# Side-chain substitutions in a nanobody against a SpoIIAA-like protein

Target, a SpoIIAA-like protein from *Flexibacter flexilis* DSM 6793: MSQFKVSYDQEHFFIRAETVGFLSHEMYAEGWAQVVQLFEKHPACHRLLIVVIDGKIIPTENQHVFVDDFLPKIQTVMHGRTLKYARVIHGDLFNKISTQNLYKQIQDRLPNVTLKDFDAEENAIEWLDQL

Starting nanobody (VHH): QVKLEESGGGLVQAGGSLRLSCAASGSAFGIAENGWFRQAPGKEREFVADIIIPYDIIYYADSVKGRFTIYRDNYKNTVYLQMNSLKPEDTAVYYCNAYDRSSDESYWGQGTQVTVSS

Computed backbone of the complex, before any changes:
């Protein structure tokens, strides 16, 4: 079952997105639009946790849409703060490789982003809690 | 609905101080986050300071840390920004933001002008 679910964690003050399986282009775009909307609702927030469950290789055209269309919006809603981006990946080794390419593109386009991968969500949350 | 009203802006000489106020009215019973942002002419709006309720978790932009202090008066439902050692580069329109948990909505004030002269 494919999912892209987005929420705001009121206990630790970060935006959480969870993805399951293969995401259609429309589902991928809609999910990231929801992330932008939550940053707009919480303009002091600069922390994002992405949890990837049974993820598949992200198609190149989805990577370009994300980088060209959604990253500028994310940069705007940071209000000059550095985005703290944590990722937890459960599943296929090939998805880990595909998302490393996406990380490089994020770093190339966002001048002040901090990215880190984790094997467990609790470790990611602990890192996001650091100032 | 929540209404935010900023006050306390004005003209001040470099090195001086101002205190901004942002009073929340209406159905403002669940404010969980208050923040101050500023926008100088020709620049994007930037983060200044934030306070997260009820534990008063406070964040500052590096450019203002040590000079500005954010705090709340819970009885007046008002957030303040004490600005000390002001510099010409602090000149901007300052905006208050509030996230209200009960409405699950974010609100912005109209802004108050701060001008710091040499």
């Amino acid at each position: 079952m494919s999912q892209f679910k987005v929420s705001y964690d009121q206990e630790h003050f970060f935006i959480r997105a969870e993805t399951v399986g293969f995401l259609s282009h429309e589902m991928y775009a809609e999910g990231w639009a929801q992330v932008v909307q939550l940053f707009e609702k919480h303009p002091a927030c600069h922390r994002l946790l992405i949890v990837v469950i049974d993820g598949k290789i992200i198609p190149t055209e989805n990577q370009h849409v994300f980088v060209d269309d959604f990253l500028p919006k994310i940069q705007t809603v940071m209000h000059g703060r550095t985005l703290k981006y944590a990722r937890v990946i459960h599943g296929d080794l090939f998805n880990k490789i595909s998302t490393q390419n996406l990380y490089k593109q994020i770093q190339d386009r966002l001048p002040n982003v901090t990215l880190k991968d984790f094997d467990a969500e609790e470790n990611a949350i602990e890192w996001l809690d650091q100032l | 609905q929540v209404k935010l009203e900023e006050s306390g802006g004005g003209l001040v000489q470099a090195g001086g101080s101002l205190r901004l106020s942002c009073a929340a009215s209406g159905s403002a019973f669940g404010i969980a986050e208050n923040g101050w942002f500023r926008q100088a002419p020709g620049k994007e709006r930037e983060f200044v300071a934030d306070i997260i309720i009820p534990y008063d978790i406070i964040y500052y932009a590096d450019s203002v840390k040590g000079r500005f202090t954010i705090y709340r008066d819970n009885y007046k439902n008002t957030v303040y920004l004490q600005m000390n050692s002001l510099k010409p580069e602090d000149t901007a329109v300052y905006y208050c933001n509030a996230y209200d948990r009960s409405s699950d909505e974010s609100y912005w004030g109209q802004g108050t002008q701060v001008t710091v002269s040499s």

Residues are numbered sequentially along each chain, not by an antibody scheme. The nanobody's CDR3 lies against target Gln10 and the stretch from Lys41 to Pro43. CDR1 reaches target Tyr8 and His42, while CDR2 meets Phe13, Ala44, Arg47 and Leu131. Framework aromatics add contacts around target Pro43, Ala44, His79 and Arg81.

All structures here are models, and every effect on binding is a prediction drawn from them rather than a measurement. Each mutant is made from, and compared with, the incumbent, meaning the best design so far.

## Y99P

Binder Tyr99, in CDR3, hydrogen-bonds to target Gln10 and packs against Lys41 and His42. Proline here is predicted to be severely damaging. It touches only target His42, and binder Asp104 loses its salt bridge to Lys41, although binder Asp100 and Ser103 gain backbone hydrogen bonds to that lysine. The small ring probably covers too little surface and may also reshape the loop.

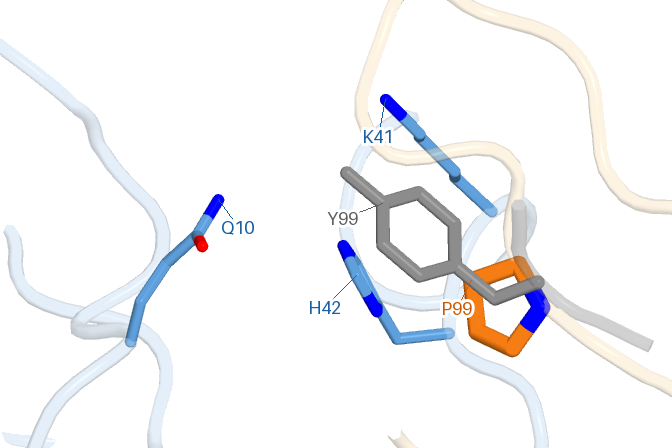
Y99P beside target Gln10, Lys41 and His42, with the old side chain gray, the new one orange and target residues blue. The close-ups each come from a single predicted structure, whose polar contacts are dashed; the text counts only contacts that most of the models share.

## D104T

Binder Asp104, also in CDR3, holds target Lys41 through a salt bridge and a backbone hydrogen bond. The threonine mutant is expected to be a weaker binder. Only the backbone bond survives. The lost charge may contribute, but so may threonine's branching close to the main chain.

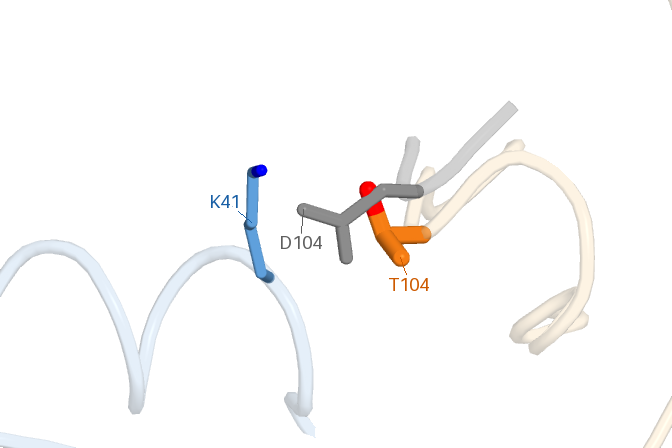
D104T with target Lys41.

## Y99L

Leucine replaces the binder tyrosine that spans target Gln10, Lys41 and His42. This mutant is predicted to bind far more weakly. Modeling yields no reliable complex, so its contacts cannot be read, but hydrophobicity alone seems a poor replacement for a flat ring.

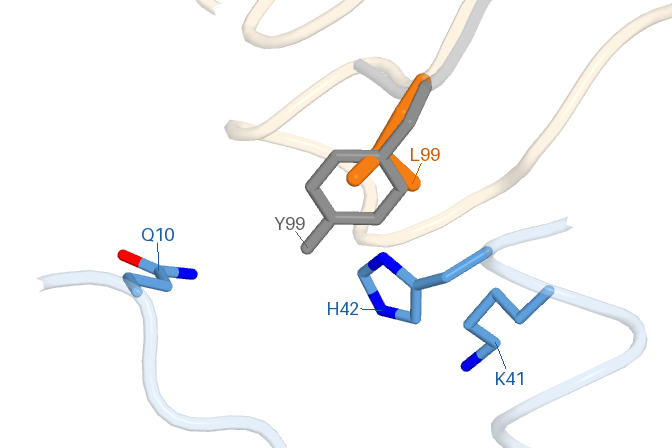
Y99L with target Gln10, Lys41 and His42.

## R101N

Binder Arg101, in CDR3, hydrogen-bonds to target Gln10 and lies against it. Asparagine is predicted to be tolerated, with no clear gain, so the incumbent stays. Asn101 makes no consistent target contact, while shifts elsewhere include a new salt bridge from binder Asp50 to target Arg81. The arginine's contacts appear dispensable or readily offset.

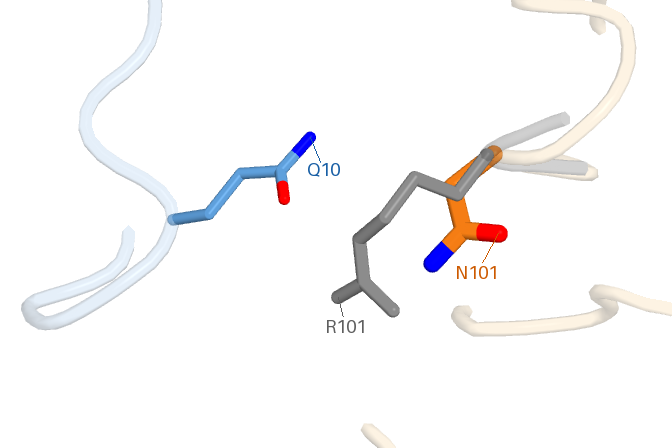
R101N with target Gln10.

## Y99W

Tryptophan takes the place of binder Tyr99, whose ring meets target Lys41 and His42 and which hydrogen-bonds to Gln10. The substitution is computed to be favorable, and the mutant becomes the incumbent. Trp99 gives up the hydrogen bond but packs against all three target residues. Taken with proline and leucine, this suggests that broad aromatic surface matters most here.

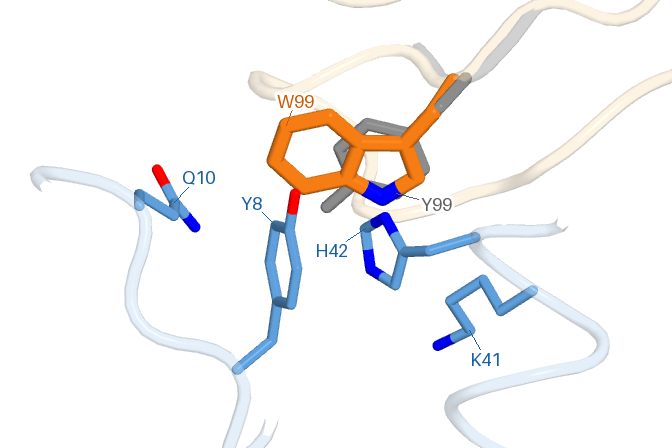
Y99W with target Tyr8, Gln10, Lys41 and His42.

## S106D

Binder Ser106, in CDR3, rests against target Lys41 and hydrogen-bonds to its backbone. Aspartate is predicted to diminish binding sharply. No dependable pose emerges. A plausible explanation is that serine donates its hydrogen bond to a backbone carbonyl, which a carboxylate cannot do.

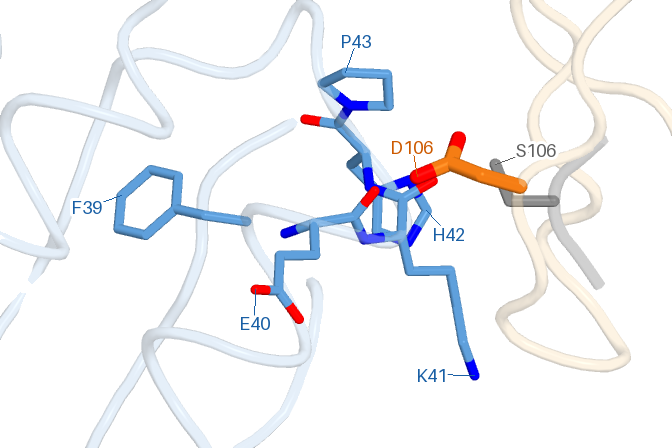
S106D, laid onto the earlier design's pose, with target Phe39, Glu40, Lys41, His42 and Pro43.

## I52Y

Binder Ile52, in CDR2, packs against target Phe13. Tyrosine is computed to be roughly neutral and is not retained. It keeps that contact and reaches target Gln10, hydrogen-bonding to its backbone. Nearby contacts rearrange, with binder Ile57 leaving Phe13, so gains and losses may cancel.

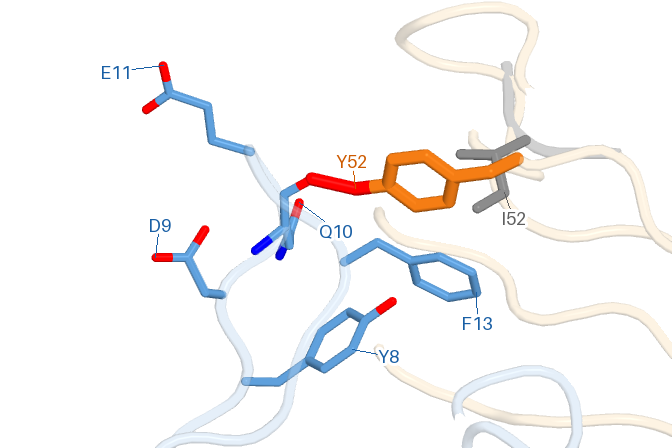
I52Y with target Tyr8, Asp9, Gln10, Glu11 and Phe13.

## N97Y

Binder Asn97, at the base of CDR3, sits against target Pro43. With tyrosine, the nanobody is predicted to bind more weakly. Tyr97 still meets Pro43 and adds a hydrogen bond to the target's Lys41 backbone, but binder Ser106 loses its own bond there. The new interaction seems to come at the expense of a more useful one.

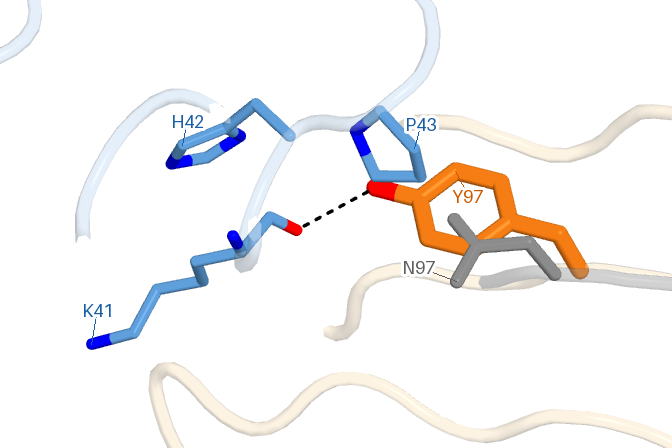
N97Y with target Lys41, His42 and Pro43.

## S106F

Phenylalanine replaces binder Ser106, the hydrogen-bond partner of the target's Lys41 backbone. The change is computed to be strongly unfavorable. The mutant has no convincing modeled pose. Like aspartate, phenylalanine is larger than serine and lacks its hydroxyl, and either difference could be responsible.

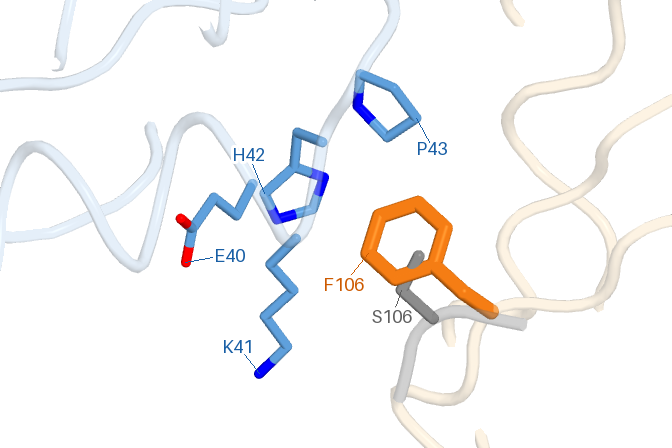
S106F with target Glu40, Lys41, His42 and Pro43.

## Y55K

Binder Tyr55, in CDR2, has no persistent contact with the target. Lysine is predicted to boost binding, making Y55K/Y99W the incumbent. Lys55 only grazes target Glu11. Attraction between the opposite charges may help, but so slight a contact does not establish the cause.

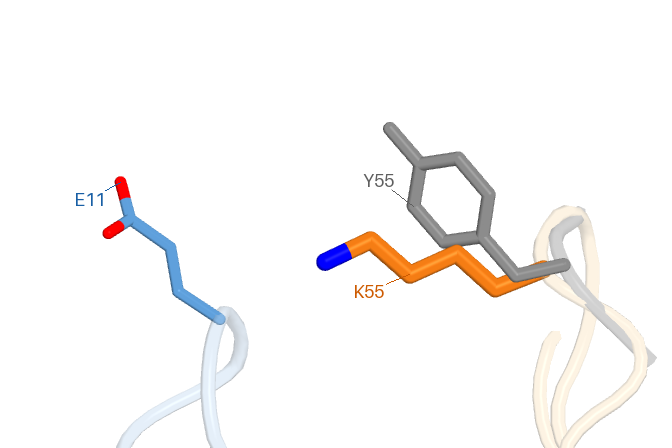
Y55K with target Glu11.

## N97D

Aspartate gives binder Asn97, which touches target Pro43, a negative charge at nearly constant size. The result is expected to be a weaker binder. The Pro43 contact remains and binder Tyr59 gains target His46, but binder Phe37 and Phe47 both leave target Ala44. As with N97Y, binder Ser106 loses its hydrogen bond to Lys41, suggesting that asparagine supports this local arrangement.

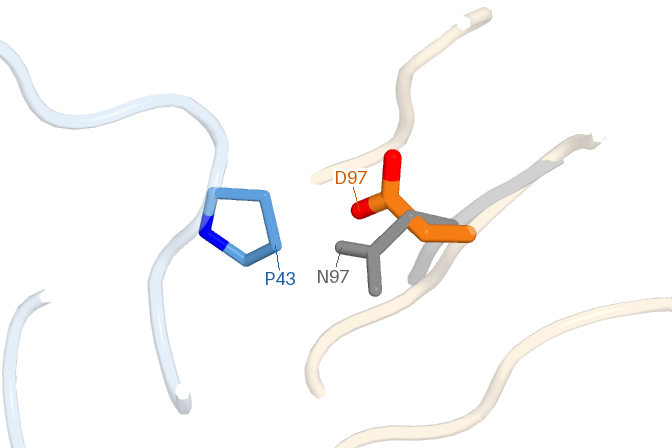
N97D with target Pro43.

## S106D in the Y55K/Y99W background

Aspartate again replaces binder Ser106, which hydrogen-bonds to the backbone of target Lys41. It is predicted to be highly damaging here too. This time the model shows Asp106 against Lys41 with the hydrogen bond gone and no salt bridge in its place. That supports a role for the hydroxyl, and shows that a neighboring lysine does not guarantee a home for an acid.

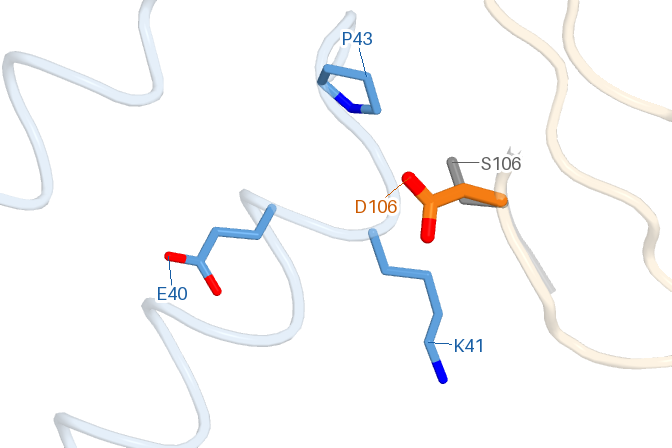
S106D with target Glu40, Lys41 and Pro43.

## I57W

In the incumbent, binder Ile57 of CDR2 just brushes target Phe13. Tryptophan is predicted to be advantageous, and Y55K/I57W/Y99W takes over as incumbent. The indole packs against target Arg47, Asp129 and Leu131, probably covering surface that isoleucine cannot reach. Binder Glu33 also gains packing against target Phe13, His42 and Ala44. These gains apparently outweigh the loss of framework contacts with Ala44 and of the hydrogen bond from binder Arg101 to target Gln10.

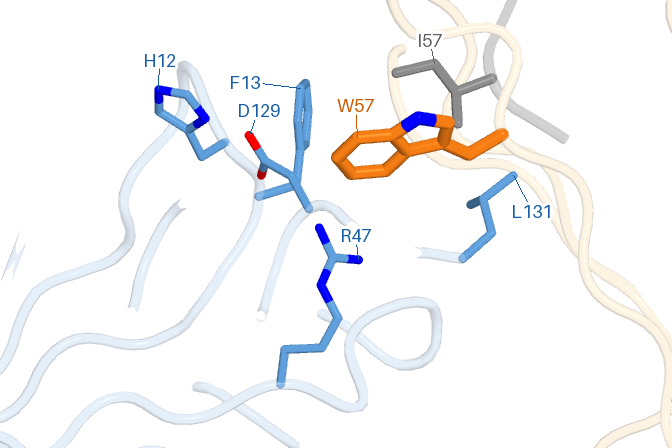
I57W with target His12, Phe13, Arg47, Asp129 and Leu131.

## D104N

Asparagine removes the charge from binder Asp104, which forms a salt bridge and a backbone hydrogen bond with target Lys41. Predicted binding is essentially unchanged, and aspartate stays. Like threonine, asparagine keeps only the backbone bond, so the missing salt bridge alone does not explain D104T. An aspartate-like shape may matter more, although the two mutants have different backgrounds.

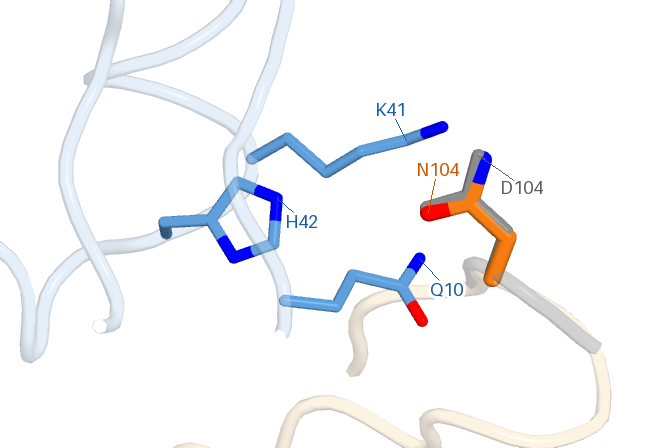
D104N with target Gln10, Lys41 and His42.

## P54W

Binder Pro54, in CDR2, lies against target Phe13. Tryptophan is computed to be unfavorable. It still touches Phe13, and binder Phe37 regains target Ala44, but binder Glu33 loses its packing against Phe13 and His42 along with its hydrogen bond to His42. The added bulk, or the loss of proline's rigidity, may disturb that neighboring network.

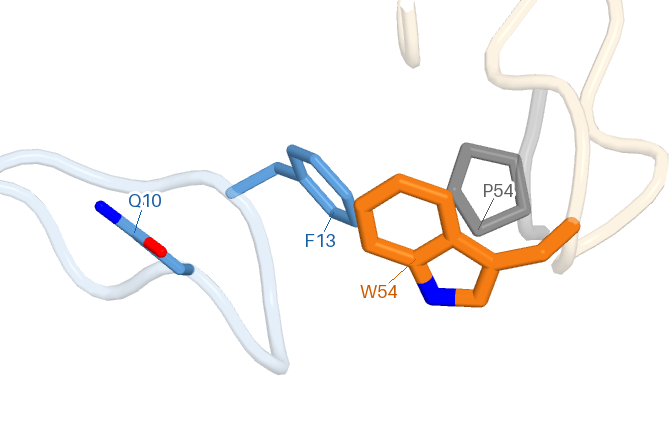
P54W with target Gln10 and Phe13.

## I52V

Valine trims one carbon from binder Ile52, which contacts target Phe13. The substitution is predicted to be tolerated without benefit, and the incumbent stands. Val52 still packs against Phe13, as tyrosine does, so this position appears to accept a range of sizes.

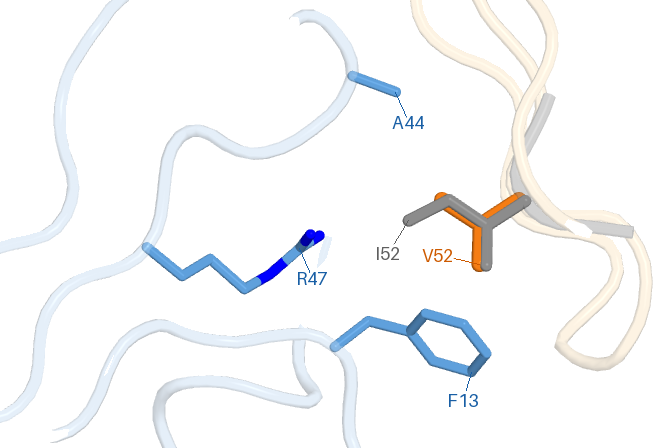
I52V with target Phe13, Ala44 and Arg47.

## What this target wants from a binder

The best design overall is Y55K/I57W/Y99W: QVKLEESGGGLVQAGGSLRLSCAASGSAFGIAENGWFRQAPGKEREFVADIIIPKDWIYYADSVKGRFTIYRDNYKNTVYLQMNSLKPEDTAVYYCNAWDRSSDESYWGQGTQVTVSS

It is predicted to bind far more tightly than the starting nanobody, and its interface is modeled with confidence. In this model, binder Lys55 hydrogen-bonds to the backbone of target Glu11 and packs against Phe13.

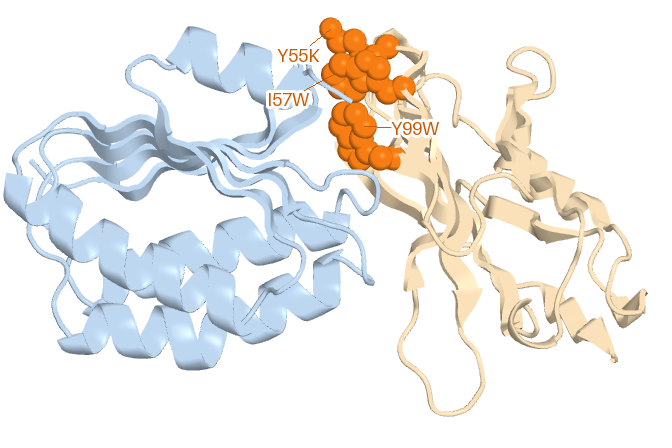
The final complex, with the target pale blue, the binder pale orange and side chains that differ from the start as orange spheres.

The predictions favor large aromatics at two binder positions: Trp99 over target Gln10 and His42, and Trp57 over target Arg47, Asp129 and Leu131. They also prefer lysine to tyrosine at position 55, near target Glu11.

Around target Lys41 and Pro43, they favor small polar side chains: serine at binder position 106, asparagine at 97, and aspartate or asparagine at 104. Positions 52 and 101 are more permissive. Binder Glu33, hydrogen-bonded to target Tyr8 and His42, and the framework residues against target Pro43, His79 and Arg81 also carry the modeled interface, though their preferences remain untested.

The predictions argue against proline or leucine at 99, threonine at 104, tryptophan at 54, and aspartate or an aromatic ring at 97 or 106. Added bulk appears to pay where it covers more of the target while leaving the hydrogen bonds of binder Glu33 and Ser106 intact.